The target is a CHAP domain-containing protein from Bacillota, possibly just one domain of it, and the binder is a nanobody.

Target sequence: MSTPIKKQQPNYHTKNNCTWYVHNKRNQTKRYLPSSFTDAKNWLNEAKRAGFATGKKPIAGSILQTSKGGGGYGHVAFVEKVNKNGSIKISEYNYNVRLGYGTRTLTKKQAAQYNYIY

Starting nanobody: QVQLQESGGGLVQAGGSLRLSCAASGRTSSLDAMGWFRKAPGKEREFVAAILLFIDDTYYADSVKGRFAFSRDNAKNTVYLQMNSLKPEDTAVYYCVAPDIAETPLDREEHYDYWGQGTQVTVSS

Backbone model:
């Protein structure tokens, strides 16, 4: 999996928001994102316009994205692992822990409800 | 595979300070967190502190909040635990820990895959 962005970009997202965390995590794993991404709900379309591959299948290192929830801002998380049975482990900020770090395991059925940015 | 090496333990009088170090080696580029547990004689291992690397988010057990603090060397792969205002009940073997994936809650020993050999801290009255 490769990103169209070839070097680390500054993170202008509000600290401790889901977008802030995922931007940093993508920097950490050298899967860089543009600094121009806005609210999580917009990330799928912004990623497509920026040349990222997207889809419905989770891949380790990809971004789980949804336009639903998040108080109207959507949500993004980082896919840490995809298990053989199709369940996934994700890491995120500002989901179950207000402005803080959390992890979840999603079943294959649950994971299929989201978009993925590669 | 990650190897963790603690240092900085020793004997100190109550009220004193020590700084523990933990150096990580091996496949360290994917480490998201490092932390500390301790084991006192006759007690279960207990969580002391953890740090989420790259974002420097820190977590402390209630018993050490305000007395213990993380720091890092900018050279990376080494974290420090500054332990101030030490009490006899802080006497324990301190283990540096790290996970493959930083799972919440961060205070569960089963969420940590790599453990150092431990360093003894003894606080005399």
């Amino acid at each position: 999996m490769s990103t169209p962005i070839k070097k680390q970009q500054p993170n202008y997202h509000t600290k401790n928001n889901c977008t802030w965390y995922v931007h940093n995590k993508r920097n950490q794993t050298k899967r860089y994102l543009p600094s121009s991404f806005t609210d999580a709900k917009n990330w799928l379309n912004e990623a497509k316009r920026a040349g990222f591959a997207t889809g419905k299948k989770p891949i380790a290192g990809s971004i789980l994205q949804t336009s639903k929830g998040g108080g109207g801002y959507g949500h993004v998380a980082f896919v840490e692992k995809v298990n053989k049975n199709g369940s996934i482990k994700i890491s995120e900020y500002n989901y179950n822990v207000r402005l803080g770090y959390g992890t979840r395991t999603l079943t294959k059925k649950q994971a299929a409800q989201y978009n993925y940015i590669y | 595979q990650v190897q963790l090496q603690e240092s900085g333990g020793g004997l100190v009088q109550a009220g004193g300070s020590l700084r523990l170090s933990c150096a990580a080696s091996g496949r360290t580029s994917s480490l998201d967190a490092m932390g500390w547990f301790r084991k006192a004689p006759g007690k279960e291992r207990e969580f002391v502190a953890a740090i989420l690397l790259f974002i420097d988010d820190t977590y402390y057990a209630d018993s050490v909040k305000g007395r213990f603090a993380f720091s890092r060397d900018n050279a990376k792969n080494t974290v420090y635990l500054q332990m101030n205002s030490l009490k006899p009940e802080d006497t324990a073997v301190y283990y540096c820990v790290a996970p493959d994936i930083a799972e919440t809650p961060l205070d569960r020993e089963e969420h940590y895959d790599y453990w150092g050999q431990g360093t003894q801290v003894t606080v005399s009255s």

The site spans the target's helical residues W20, Y21, N24, K25 and Q28, strand residues E80, K89, Y93 and Y101 to T103, and loop residue V97. Numbering is sequential along each chain, not by an antibody scheme. Every structure and outcome here is computed, not measured. Each mutant is built on the current lead, initially the starting nanobody, and compared with it.

## Mutant 1: D32N

Given D32N, the model would expect essentially unaltered binding. In CDR1, aspartate forms a salt bridge with target K25 but sits near the like-charged target E80. Neutral asparagine has neither interaction and hydrogen-bonds to target Q28, so gains and losses may cancel. The current lead stays.

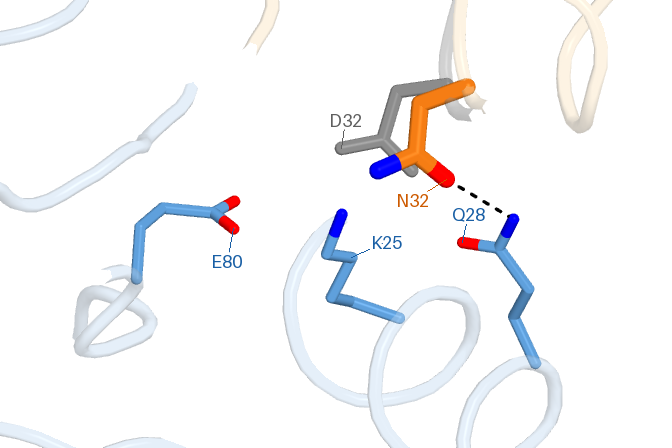
D32N near target K25, Q28 and E80, with the old side chain gray, the new one orange and target residues blue. Each close-up shows one of several predicted models, with close polar atoms joined by dashes; some don't hold up in repeat predictions, and the text doesn't count them.

## Mutant 2: D32R+F54S+E103R

The predicted effect of D32R+F54S+E103R is much weaker binding, with no reliable pose. Arginines replace the acidic partners of target K25 and K89, perhaps turning attraction into repulsion, while serine removes the CDR2 ring resting against target Q28.

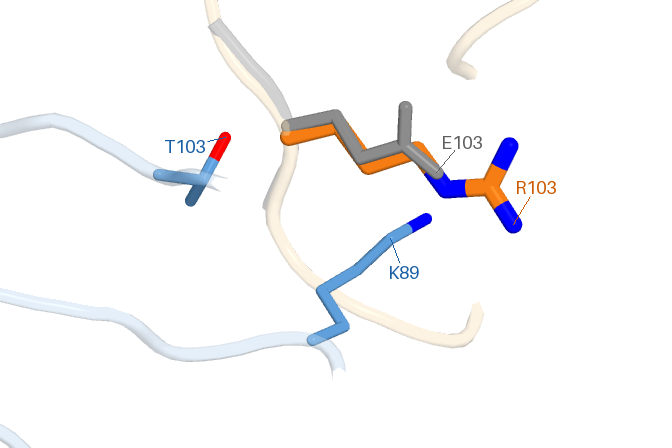
E103R overlaid on the current lead's pose, with target K89 and T103.

## Mutant 3: L52I+L106W

L52I+L106W likely favors complex formation. CDR2 position 52 still touches target Y101, and the CDR3 tryptophan now meets that ring, where leucine had no steady contact. Aromatic packing may outweigh binder I101's lost contact with target K89, though neither mutation is tested alone. This becomes the current lead.

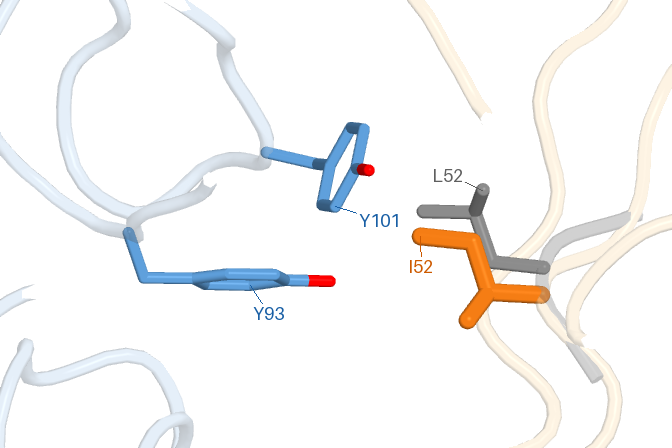
L52I with target Y93 and Y101.

## Mutant 4: I52Y+I55D+T104Q

Introduced into the binder, I52Y+I55D+T104Q gives a severely compromised predicted affinity and no dependable pose. Tyrosine may crowd target Y101, aspartate brings charge to the surface around target W20 and Y93, and glutamine may disrupt threonine's hydrogen bonds to target T103.

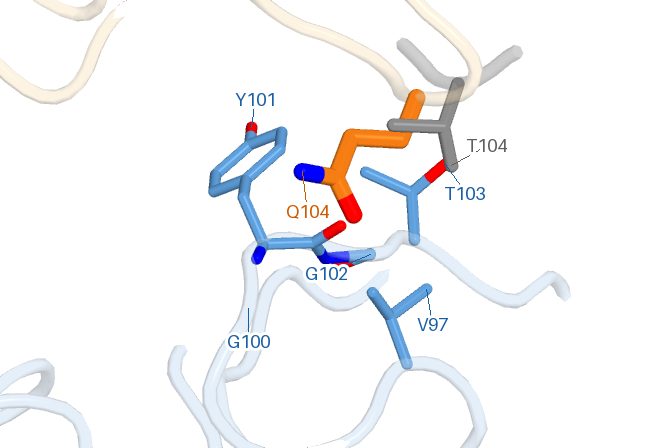
T104Q overlaid on the current lead's pose, with target V97 and G100 to T103.

## Mutant 5: I55L+A102P+T104S

Given I55L+A102P+T104S, the model would expect improved binding. Leucine adds target Y21 to isoleucine's contacts with target W20, N24 and Y93. Proline keeps alanine's packing and backbone hydrogen bond with target Y101, and may stiffen CDR3. Serine trades hydrogen bonds to target T103 for one to that tyrosine's backbone. All three carry forward, their individual contributions unknown.

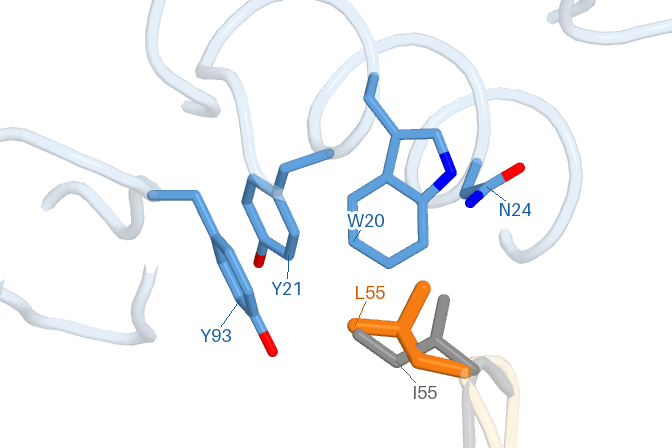
I55L with target W20, Y21, N24 and Y93.

## Mutant 6: D57N+I101A+E103R

The expected effect of D57N+I101A+E103R is far weaker binding, and the pose is uncertain. Asparagine neutralizes the hydrogen-bond partner of target Y93, alanine shortens the side chain lying against target E80 and K89, and arginine may repel that lysine.

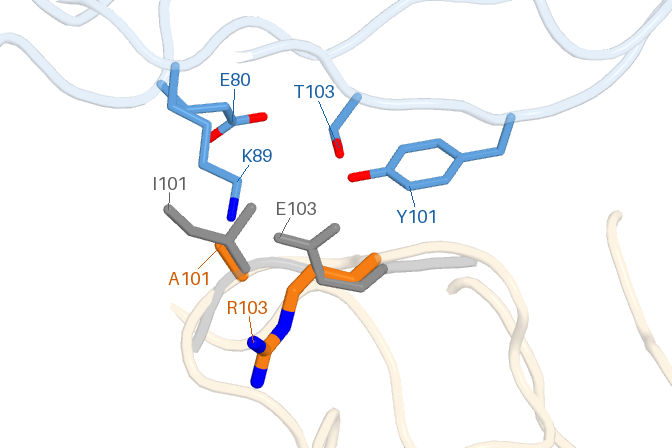
E103R and I101A overlaid on the current lead's pose, with target E80, K89, Y101 and T103.

## Mutant 7: I101K

I101K likely disfavors complex formation strongly, leaving no trustworthy pose. Lysine could in principle pair with target E80, but target K89 is also adjacent. Replacing isoleucine's compact, nonpolar contact with a flexible positive charge appears costly here.

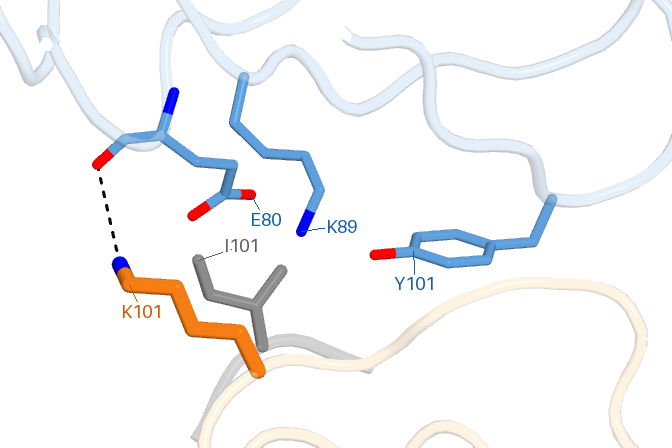
I101K with target E80, K89 and Y101.

## Mutant 8: D57E

Introduced into the binder, D57E gives a roughly conserved predicted affinity. The longer CDR2 acid gives up the hydrogen bond to target Y93 and forms a salt bridge with target K15, apparently an even trade. The current lead keeps aspartate.

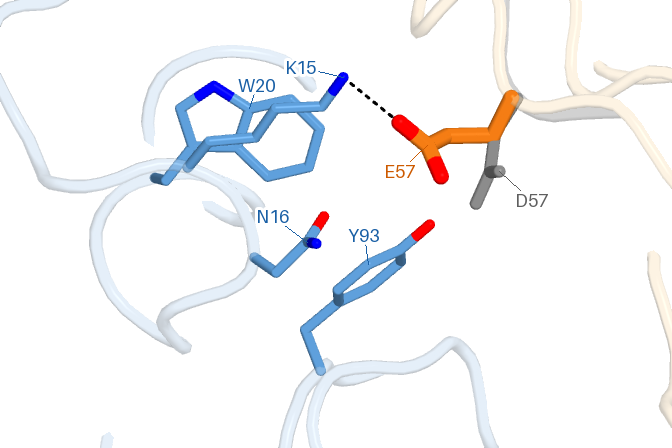
D57E with target K15, N16, W20 and Y93.

## Mutant 9: L55I+P102A+W106L

Given L55I+P102A+W106L, the model would expect greatly diminished binding. Isoleucine reaches the same target residues as leucine, and position 106 still meets target Y101 with a smaller side chain. Alanine only grazes that tyrosine, whose hydrogen bonds with binder positions 102 and 104 disappear. A looser CDR3 grip is one plausible explanation.

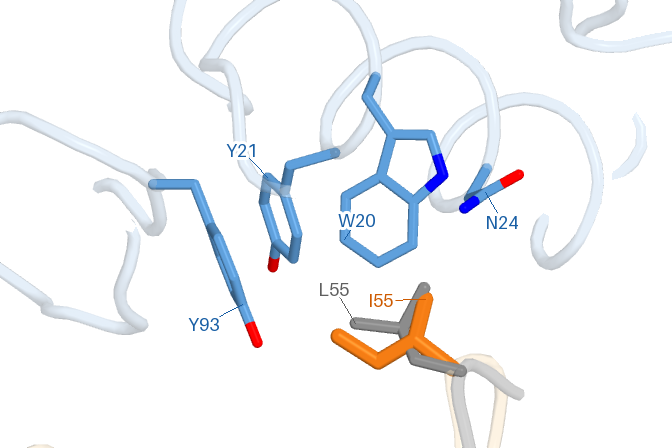
L55I with target W20, Y21, N24 and Y93.

## Mutant 10: E103W

The computed effect of E103W is much weaker binding, without a credible pose. Glutamate forms a salt bridge with target K89 and a hydrogen bond to target T103. Tryptophan lacks the charge and adds bulk, either of which could explain the loss.

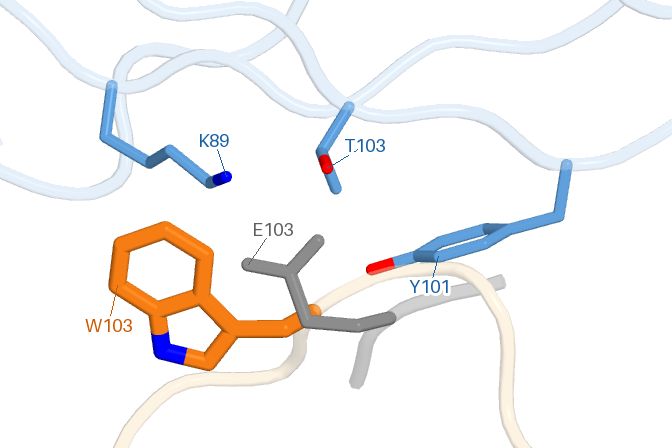
E103W with target K89, Y101 and T103.

## Mutant 11: Y59H

Y59H likely favors complex formation. The CDR2 tyrosine only brushes target Y93 and Y101, and histidine makes no consistent contact, so the contacts do not explain the gain. This becomes the current lead.

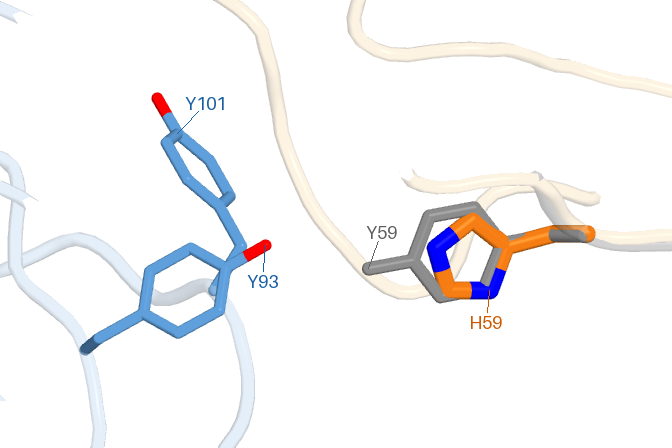
Y59H with target Y93 and Y101.

## Mutant 12: D32I+I101R+S104R

Introduced into the binder, D32I+I101R+S104R gives a badly compromised predicted affinity and an unresolved pose. Isoleucine cannot supply aspartate's bonds to target K25 and, in the current lead, Q28. One arginine brings positive charge beside target K89, while the other replaces a small serine that by now only skims the target.

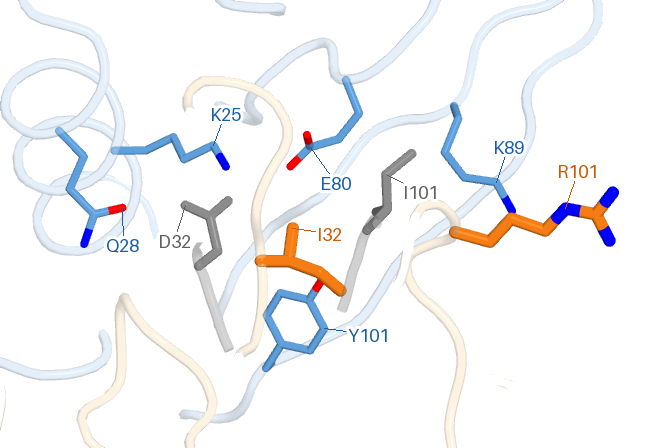
I101R and D32I with target K25, Q28, E80, K89 and Y101.

## Mutant 13: D32F+L55V

Given D32F+L55V, the model would expect sharply diminished binding. Phenylalanine rests against target K25 but loses the salt bridge and the hydrogen bond to target Q28. The shorter valine keeps target W20 and N24 but no longer reaches Y21 or Y93. Both losses may matter.

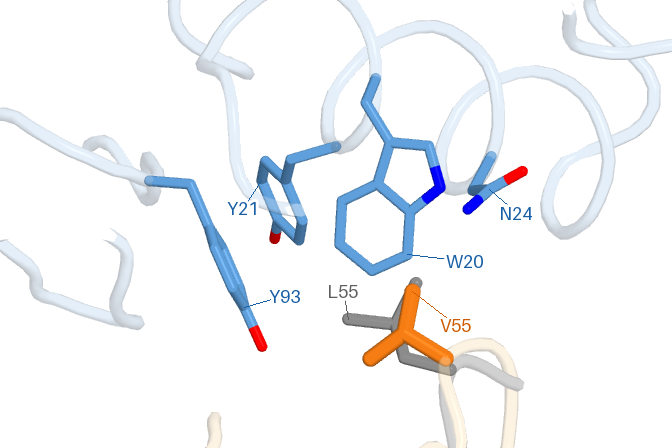
L55V with target W20, Y21, N24 and Y93.

## Mutant 14: I52W

The predicted effect of I52W is far weaker binding, and the model cannot place the binder reliably. Leucine and isoleucine both fit against target Y101, so tryptophan is probably too bulky for this spot.

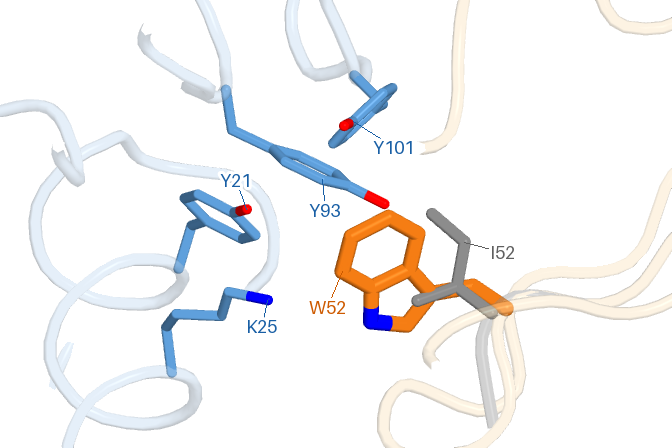
I52W with target Y21, K25, Y93 and Y101.

## Mutant 15: I52V+D57E+P102V

I52V+D57E+P102V likely disfavors complex formation heavily, with no settled pose. D57E alone was tolerated in an earlier lead, so suspicion falls on the valines. Both alter contacts with target Y101, one shortening a side chain and the other removing proline's constraint.

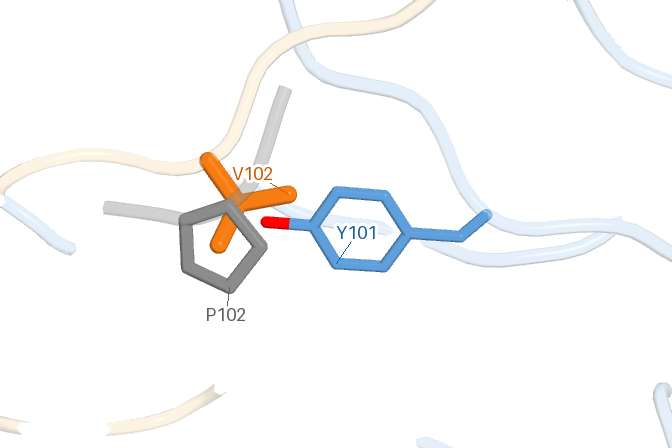
P102V overlaid on the current lead's pose, with target Y101.

## Mutant 16: L55F+E103D+S104Y

Introduced into the binder, L55F+E103D+S104Y gives a greatly compromised predicted affinity and a doubtful pose. Phenylalanine may crowd the patch around target W20, aspartate may fall short of target K89, and tyrosine may not fit in serine's place.

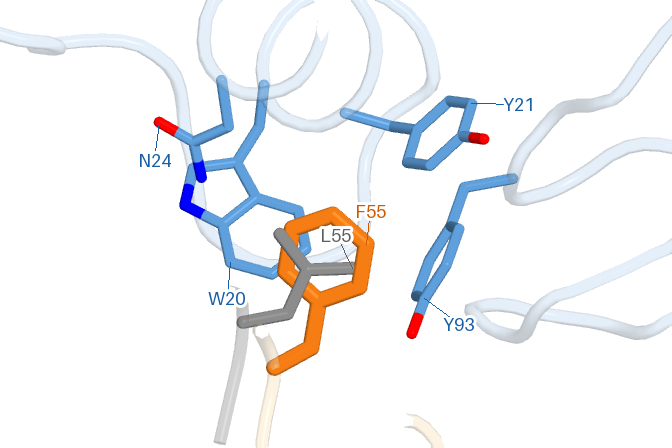
L55F with target W20, Y21, N24 and Y93.

## Mutant 17: L55I+P102V

Given L55I+P102V, the model would expect much diminished binding. Both positions keep their partners, including the backbone hydrogen bond to target Y101, although binder I101 loses touch with target K89. The contacts explain little, so side-chain shape or loop rigidity may be responsible.

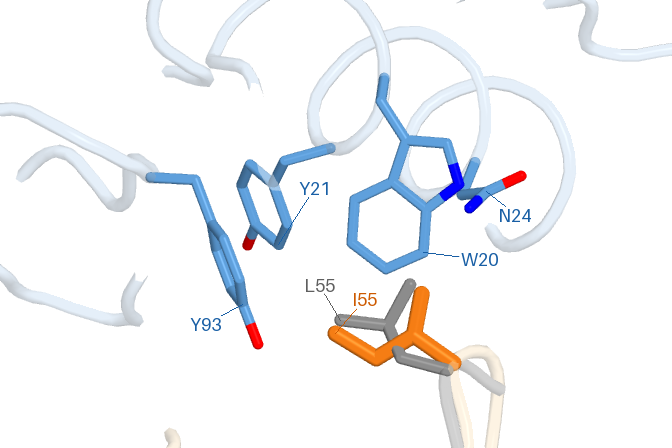
L55I with target W20, Y21, N24 and Y93.

## Mutant 18: D57K+I101L

The expected effect of D57K+I101L is far weaker binding. Leucine preserves contact with target E80 and K89. Lysine leaves target Y93 to hydrogen-bond with target N16 and lie against W20. Its positive charge near target K15 may be unfavorable, but neither mutation is isolated.

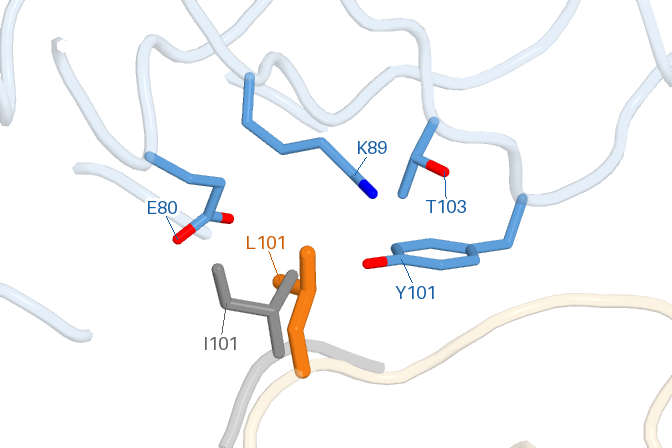
I101L with target E80, K89, Y101 and T103.

## What the target wants

The best design is mutant 11, carrying L52I+I55L+Y59H+A102P+T104S+L106W. It is predicted to bind far better than the starting nanobody, with a confidently modelled interface.

Final nanobody: QVQLQESGGGLVQAGGSLRLSCAASGRTSSLDAMGWFRKAPGKEREFVAAIILFLDDTHYADSVKGRFAFSRDNAKNTVYLQMNSLKPEDTAVYYCVAPDIPESPWDREEHYDYWGQGTQVTVSS

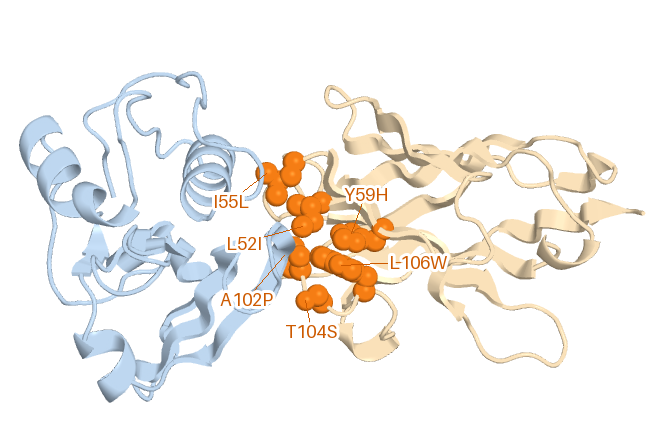
The final complex, with the target pale blue, the binder pale orange and side chains that differ from the start as orange spheres.

The predictions favor closely fitted nonpolar side chains on the target's aromatic residues. Binder I52, P102 and W106 gather around target Y101, with P102 adding a backbone hydrogen bond. Binder L55 covers target W20, Y21, N24 and Y93, while F54 lies along the helix from Y21 to Q28. Several of these preferences rest on combined mutations.

Around this core, the predictions favor glutamate at binder position 103 for target K89 and T103, with nonpolar I101 against target E80 and K89. They accept aspartate or asparagine at binder position 32 and either acid at 57, and they prefer histidine to tyrosine at 59.

The clearest things to avoid, each predicted to be very costly alone, are tryptophan at binder position 52 or 103 and lysine at 101. Every mutant that adds a lysine or arginine, replaces L55 or P102, or enlarges position 104 also fares much worse in the model, though mostly in combinations that leave the cause uncertain.